# Antibody loops against a MoaD/ThiS family protein

The surface that the antibody covers is built from helices and adjoining loops, with charged, polar and nonpolar side chains close together. It belongs to a MoaD/ThiS family protein from a Chloroflexota bacterium. All structures and binding effects described here come from computation, and none is an experimental measurement.

Target sequence: MAKVFVPALMRKLSNEEPVVDIPGKTLREVVNNLDDAYPGMKDLIIENGRVRPGLALAVDGVMSATGLMAKVPEDGEVHILPAIGGG

Starting antibody Fv: VH: EVQLVQSGAELKKPGESLKISCKASGYDVLRSYIVWVRQMPGEGLEWMGSIHLLISLIRYSLSFEGRVTFSVDKSTTTAYLQWSSLKVSDSAIYYCARRQNLRGGHYIFDPWGQGTLVTVSS VL: DIVMTQSPSSLSASVGDRVTITCRASQSIGDNLNWYQQKPGKAPKVLIYAADKLQSGIPSRFSGSGSGSHFTLTISSLQPEDFATYYCQEYDDDPRFTFGQGTKVEIK

Antibody residues are marked VH or VL and numbered sequentially along each chain, without a standard antibody scheme. Each variant is compared with the parent, the best design up to that point.

## 1. What do VH Tyr33→Ser/Leu57→Arg/Leu102→Ile/Arg103→Gln do?

These replacements span all three VH binding loops. The starting antibody has no reliable placement on the target, so the old residues have no assignable partners. The variant comes out behind in the prediction and is dropped. It too lacks a reliable placement, leaving the loss unexplained.

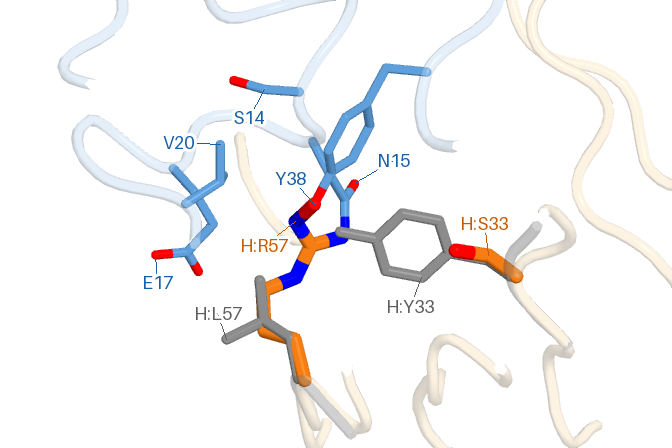
VH Leu57→Arg/Tyr33→Ser near target Asn15, Glu17 and Tyr38, with the parent overlaid on the new pose, old side chains gray, new ones orange and target residues blue. The close-ups each come from a single predicted structure, whose polar contacts are dashed; the text counts only contacts that most of the models share.

## 2. How does VH Arg31→Phe/Tyr33→Ile/Tyr107→Lys with VL Asp94→Asn fare?

CDR-H1 becomes more hydrophobic, CDR-H3 gains a positive charge and CDR-L3 loses a negative one, all at positions whose contacts are undetermined. The prediction puts this variant behind the parent. Its pose stays uncertain, and no single replacement can be blamed.

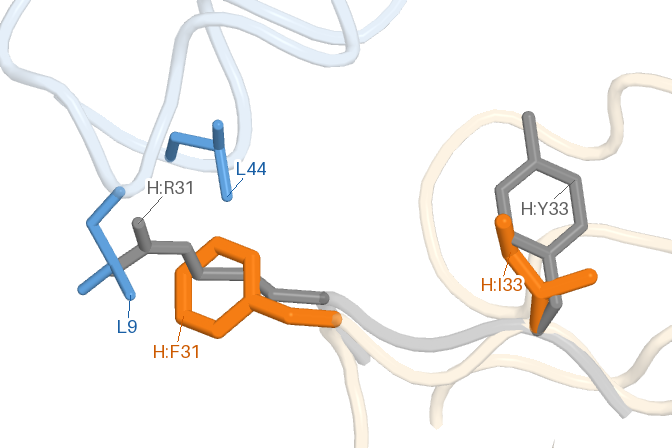
VH Arg31→Phe/Tyr33→Ile with target Leu9 and Leu44, the parent overlaid on the new pose.

## 3. What follows from VH Ile55→Ser/Gly104→Leu/Gly105→Asp with VL Asp93→Tyr?

Two CDR-H3 glycines acquire side chains, while CDR-H2 loses a nonpolar group and CDR-L3 an acid. None has a known partner in the parent. The combination falls behind in the prediction, again without a dependable pose. Replacing glycines restricts the shapes a loop can adopt, which may contribute.

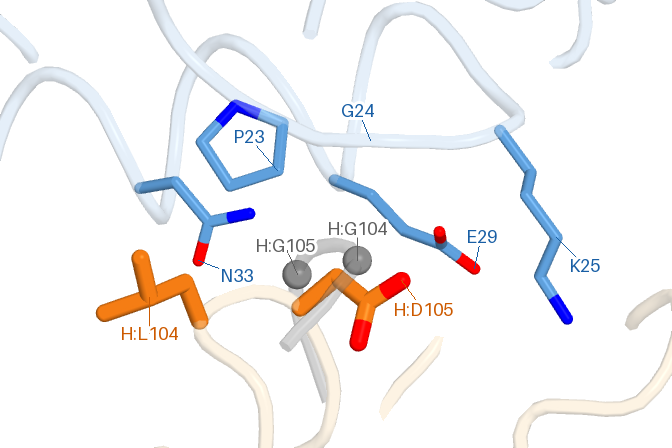
VH Gly105→Asp/Gly104→Leu with target Lys25, Glu29 and Asn33, the parent overlaid on the new pose.

## 4. What is the effect of VH Tyr33→Phe/Arg59→Ile/Gly105→Met/Tyr107→Gly?

This set removes a hydroxyl from CDR-H1 and a charge from CDR-H2, and redistributes bulk within CDR-H3. What the old side chains touch is unresolved. In the prediction, the variant comes out behind. No trustworthy interface emerges, so the result applies only to the four together.

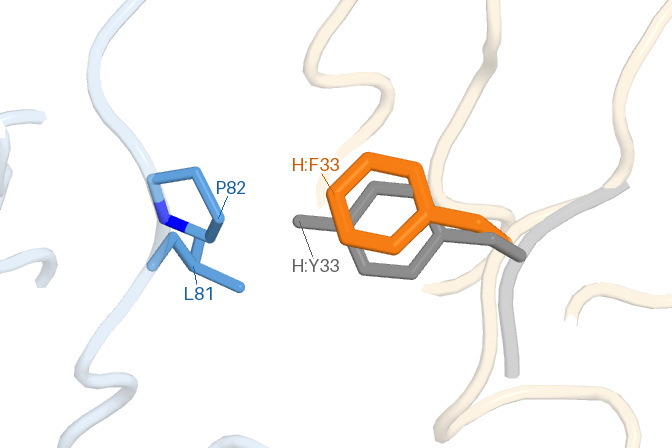
VH Tyr33→Phe with target Leu81 and Pro82, the parent overlaid on the new pose.

## 5. What does VL Gly30→Asp do?

An acidic side chain enters CDR-L1 in place of a glycine with no established contact. Variant and parent come out about level in the prediction. The pose remains unsettled, and the glycine is kept.

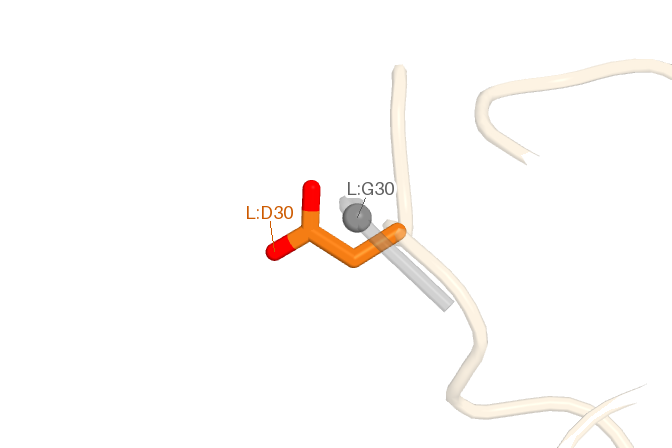
VL Gly30→Asp, with no target residue close enough to draw.

## 6. How does VH Arg99→Pro fare?

The arginine sits at the base of CDR-H3, its partners undefined in this parent. Proline comes out behind in the prediction and yields no credible pose. It removes a positive charge and a backbone hydrogen-bond donor while constraining the loop, and any of these could matter.

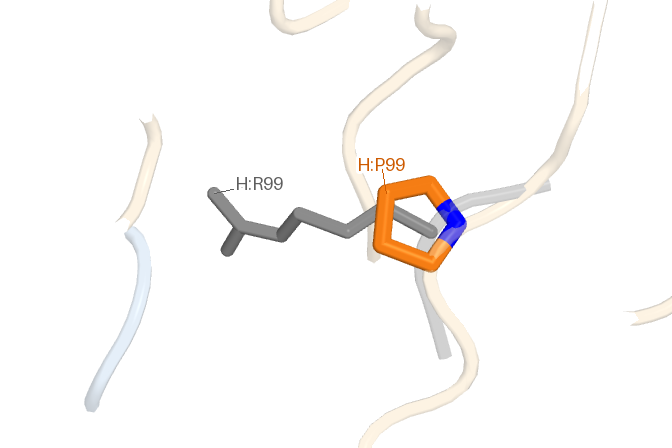
VH Arg99→Pro, the parent overlaid on the new pose, with no target residue close enough to draw.

## 7. What follows from VH His52→Val/Leu57→Asn/Asn101→Asp/Leu102→Glu?

Two neighboring acids enter CDR-H3, and two CDR-H2 side chains change character. The original residues cannot be matched to target partners. This variant trails the parent in the prediction. The added negative charge may be unwelcome, but there is no firm pose to confirm that.

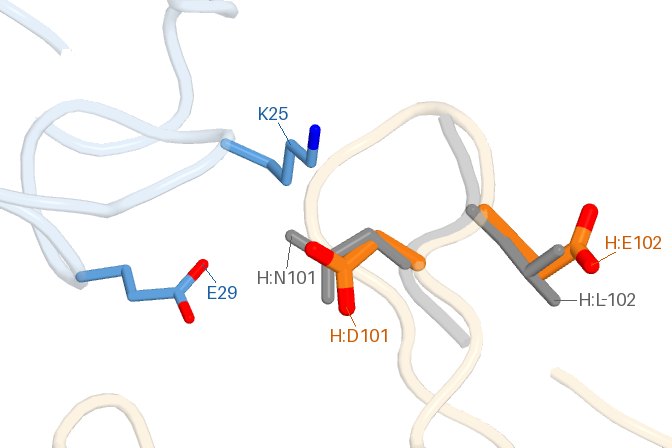
VH Asn101→Asp/Leu102→Glu with target Lys25 and Glu29, the parent overlaid on the new pose.

## 8. What is the effect of VH Tyr33→Lys/Arg59→Met/Asn101→Asp/Tyr107→Arg?

Two tyrosines become basic, an arginine becomes nonpolar and an asparagine becomes acidic, all without known contacts beforehand. The prediction places the variant behind. Its placement is also doubtful, so the effects of the individual charges cannot be separated.

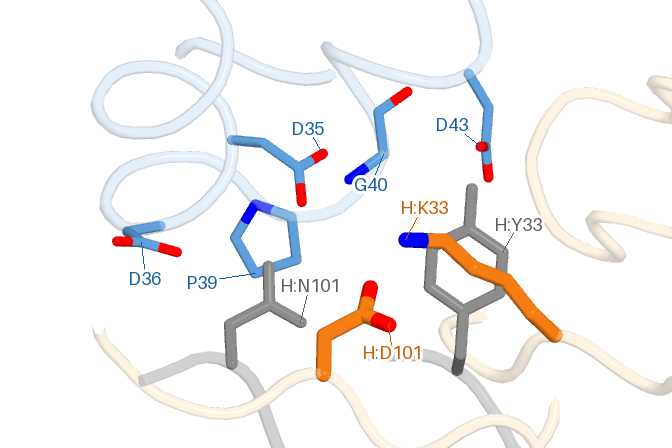
VH Tyr33→Lys/Asn101→Asp with target Asp35, Asp36, Gly40 and Asp43.

## 9. What do VH Arg31→Phe/Ile55→Tyr/Asn101→Trp/Gly105→Ser do?

Each VH loop receives an aromatic ring, and a CDR-H3 glycine becomes serine. The parent offers no dependable contacts for these positions. The variant comes out behind in the prediction. Large rings can add buried surface where they fit, but here no defined interface results.

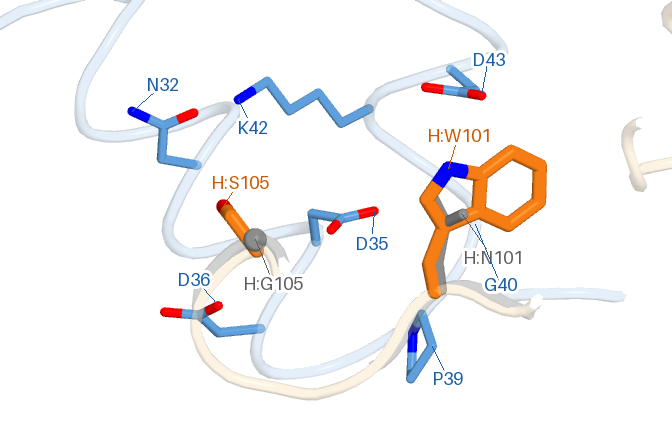
VH Asn101→Trp/Gly105→Ser with target Asn32, Asp35, Asp36 and Asp43, the parent overlaid on the new pose.

## 10. How does VH Asn101→Lys fare?

A short, neutral CDR-H3 amide with unresolved contacts becomes a long, positive side chain. Lysine finishes behind asparagine in the prediction, and the pose is still uncertain. Because the replacement is made alone, it suggests that the amide's size or hydrogen-bonding pattern matters here.

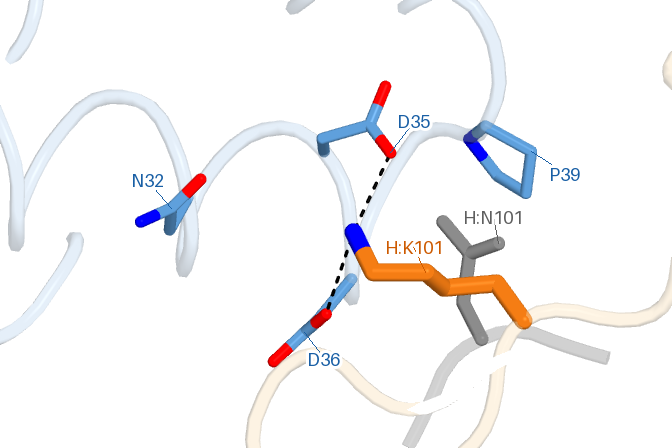
VH Asn101→Lys with target Asn32, Asp35, Asp36 and Pro39.

## 11. What follows from VH Ile55→Pro/Arg59→Tyr/Gly105→Arg/Tyr107→Phe?

CDR-H2 gains a proline and a ring, while CDR-H3 gains a charge and loses a hydroxyl. None of the old residues has an identifiable partner. The set comes out behind in the prediction, with no reliable contacts to show why.

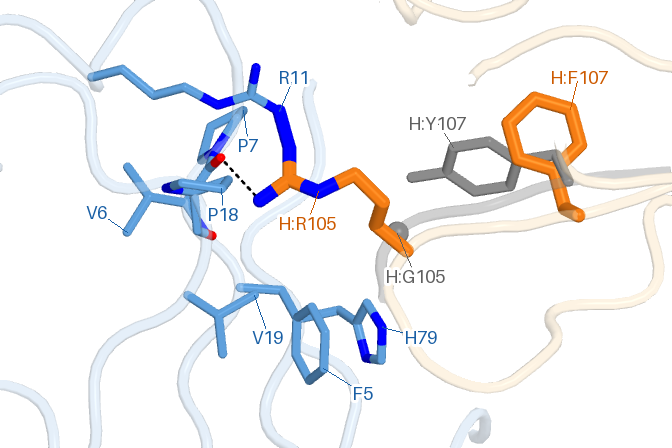
VH Gly105→Arg/Tyr107→Phe with target Phe5, Pro7, Arg11 and His79, the parent overlaid on the new pose.

## 12. What is the effect of VH Arg31→Gln?

This CDR-H1 position, whose contacts are undetermined, stays polar but becomes shorter and neutral. The prediction has glutamine behind, so the starting antibody remains the parent. Arginine's reach or charge may be useful, though neither design has a pose firm enough to tell.

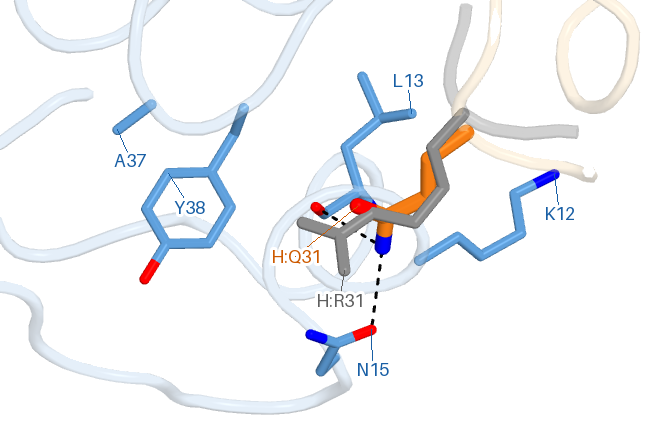
VH Arg31→Gln with target Lys12, Leu13, Ala37 and Tyr38.

## 13. What does VH Leu102→Arg do?

A nonpolar CDR-H3 residue with no assignable partner becomes positively charged. The variant comes out ahead in the prediction and becomes the parent.

A defined pose now appears, although the arginine itself only grazes target Asp36. That aspartate lies beside target Asp35 in a helix, so general attraction to an acidic patch may help settle the loop. The slight direct contact does not explain the gain by itself.

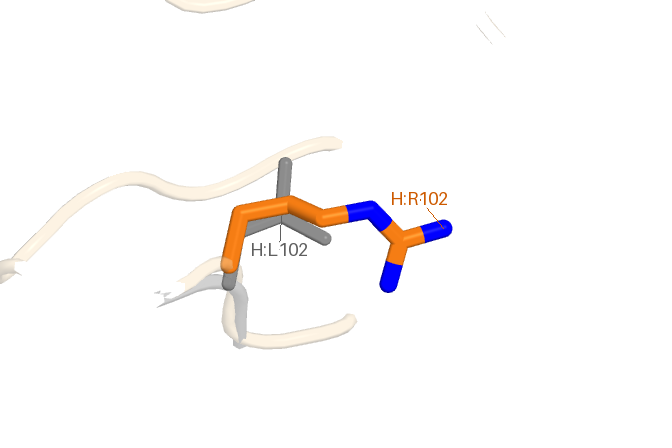
VH Leu102→Arg, with no target residue close enough to draw.

## 14. How does VH Asn101→Tyr fare?

In the parent, this CDR-H3 asparagine hydrogen-bonds to target Asp35 and Asp36 and to the Asp35 backbone, and it rests against Asp36. Tyrosine comes out far behind in the prediction and is discarded.

The defined pose is lost. A bulky ring probably cannot reproduce the close hydrogen bonds of a compact amide. A need for that geometry would also fit the setback with lysine, and those of the combinations carrying aspartate or tryptophan here.

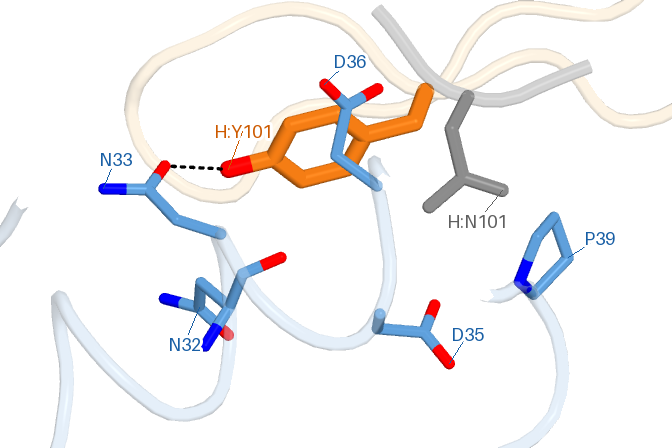
VH Asn101→Tyr with target Asn32, Asn33, Asp35, Asp36 and Pro39.

## 15. What follows from VH Tyr33→Phe?

The CDR-H1 tyrosine lies against target Gly40, in a loop, and hydrogen-bonds to target Asp43, in a helix. Phenylalanine comes out far ahead in the prediction and is carried forward.

Its ring lies against both Gly40 and Asp43, and VH Arg99 gains a salt bridge to Asp43. VH His52 now touches target Leu13, and VH Ile55 gains target Lys12 while losing target Leu44. The hydrogen bond from VH Tyr107 to target Lys42 disappears.

Removing the hydroxyl plausibly frees Asp43 for a charged partner. The same replacement was part of the losing variant 4, where three other replacements and a different parent may have masked its benefit.

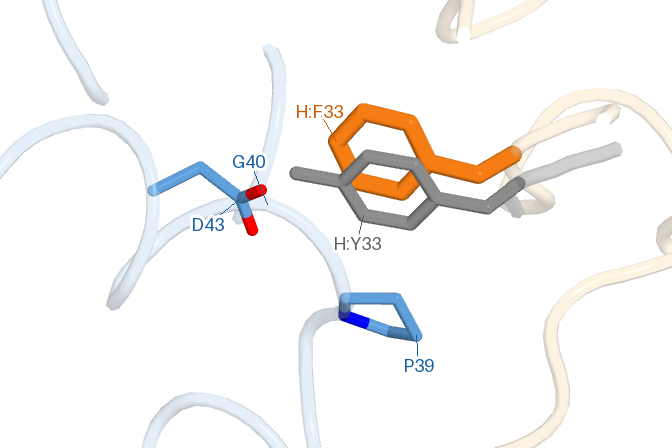
VH Tyr33→Phe with target Pro39, Gly40 and Asp43.

## 16. What do VH Ile58→Thr/Arg103→Lys/His106→Lys with VL Pro95→Gly do?

VH Ile58 in CDR-H2 and VH His106 in CDR-H3 make no lasting target contact. VH Arg103 only brushes target Asp36, as VL Pro95 in CDR-L3 does target Asp43. The prediction puts the variant ahead, and all four replacements enter the parent.

The new residues are just as peripheral as the old. Elsewhere, the backbone of VH Gly105 gains a hydrogen bond to target Asp36, and VL Asp93 settles against target Lys42. The benefit may come from adjusted loop shapes, but it cannot be credited to any one replacement.

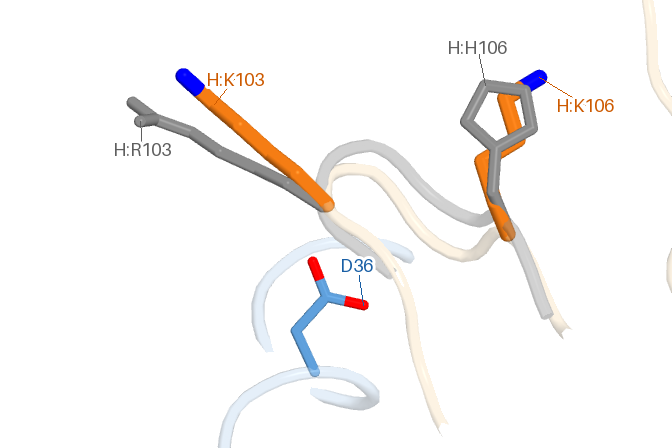
VH Arg103→Lys/His106→Lys with target Asp36.

## 17. What is the effect of VH Phe33→Val?

The parent's CDR-H1 ring rests on target Gly40 and Asp43. Valine comes out roughly even in the prediction, so phenylalanine stays.

The smaller side chain only skims Asp43. VH Arg99 loses its salt bridge to target Asp35, while VH Ile55 regains contact with target Leu44, and these shifts may offset each other. The ring therefore seems dispensable in this parent. Like phenylalanine, valine has no hydroxyl to compete for Asp43.

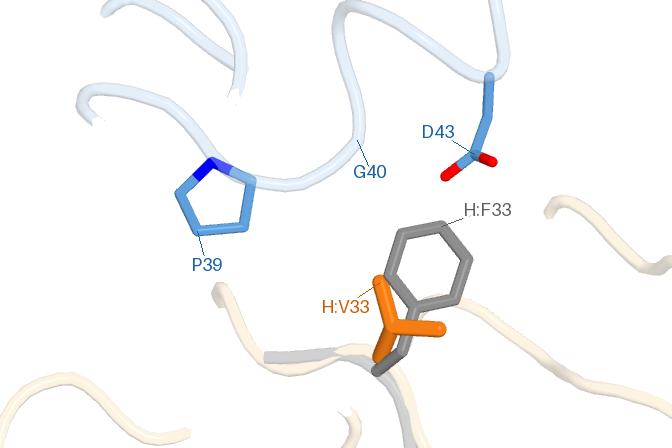
VH Phe33→Val with target Pro39, Gly40 and Asp43.

## What the predictions favor

The best design overall is variant 16, which comes out far ahead of the starting antibody in the prediction and has a confidently modelled interface. It carries VH Tyr33→Phe/Ile58→Thr/Leu102→Arg/Arg103→Lys/His106→Lys and VL Pro95→Gly.

Final antibody Fv: VH: EVQLVQSGAELKKPGESLKISCKASGYDVLRSFIVWVRQMPGEGLEWMGSIHLLISLTRYSLSFEGRVTFSVDKSTTTAYLQWSSLKVSDSAIYYCARRQNRKGGKYIFDPWGQGTLVTVSS VL: DIVMTQSPSSLSASVGDRVTITCRASQSIGDNLNWYQQKPGKAPKVLIYAADKLQSGIPSRFSGSGSGSHFTLTISSLQPEDFATYYCQEYDDDGRFTFGQGTKVEIK

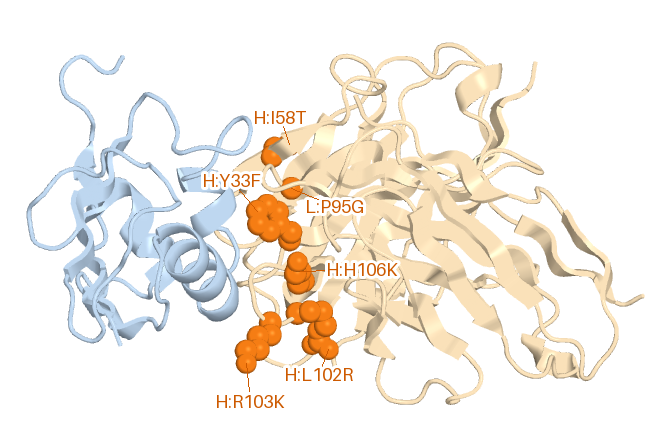
The whole final complex, with the target pale blue, the antibody pale orange and side chains that differ from the start as orange spheres.

The predictions favor meeting target Asp35, Asp36 and Asp43 with positive charge and well-placed hydrogen-bond donors. VH Arg99 forms salt bridges to Asp35 and Asp43, the compact amide of VH Asn101 binds Asp35 and Asp36, and the VH Tyr107 side chain can supply its hydrogen bond to Asp35. The backbones of VH Gly104 and Gly105 reach Asp36, with Gly104 also reaching target Asn32. At VH position 102, arginine is preferred to leucine despite little direct contact.

Beside these acids, the model favors nonpolar packing. VH Phe33 covers target Gly40 and Asp43, though valine does about as well. VH Leu57 meets target Asp43 and Leu44, VH Ile55 meets target Lys12 and Leu13, and VH His52 touches Leu13 while hydrogen-bonding to the target Pro39 backbone.

Polar groups complete the interface. VH Arg31 hydrogen-bonds to the target Ala37 backbone, and VL Asp93 forms salt bridges to target Arg28 and Lys42. VL Asp94 lies against target Glu47 and hydrogen-bonds to the backbone of target Asn48 and Gly49. Many of these positions were never varied alone, so their roles rest mainly on the modelled structure.

The single replacements argue against tyrosine at VH position 33 and against tyrosine or lysine at VH position 101. Less certainly, since no pose supports them, they also argue against proline at VH position 99 and glutamine at VH position 31.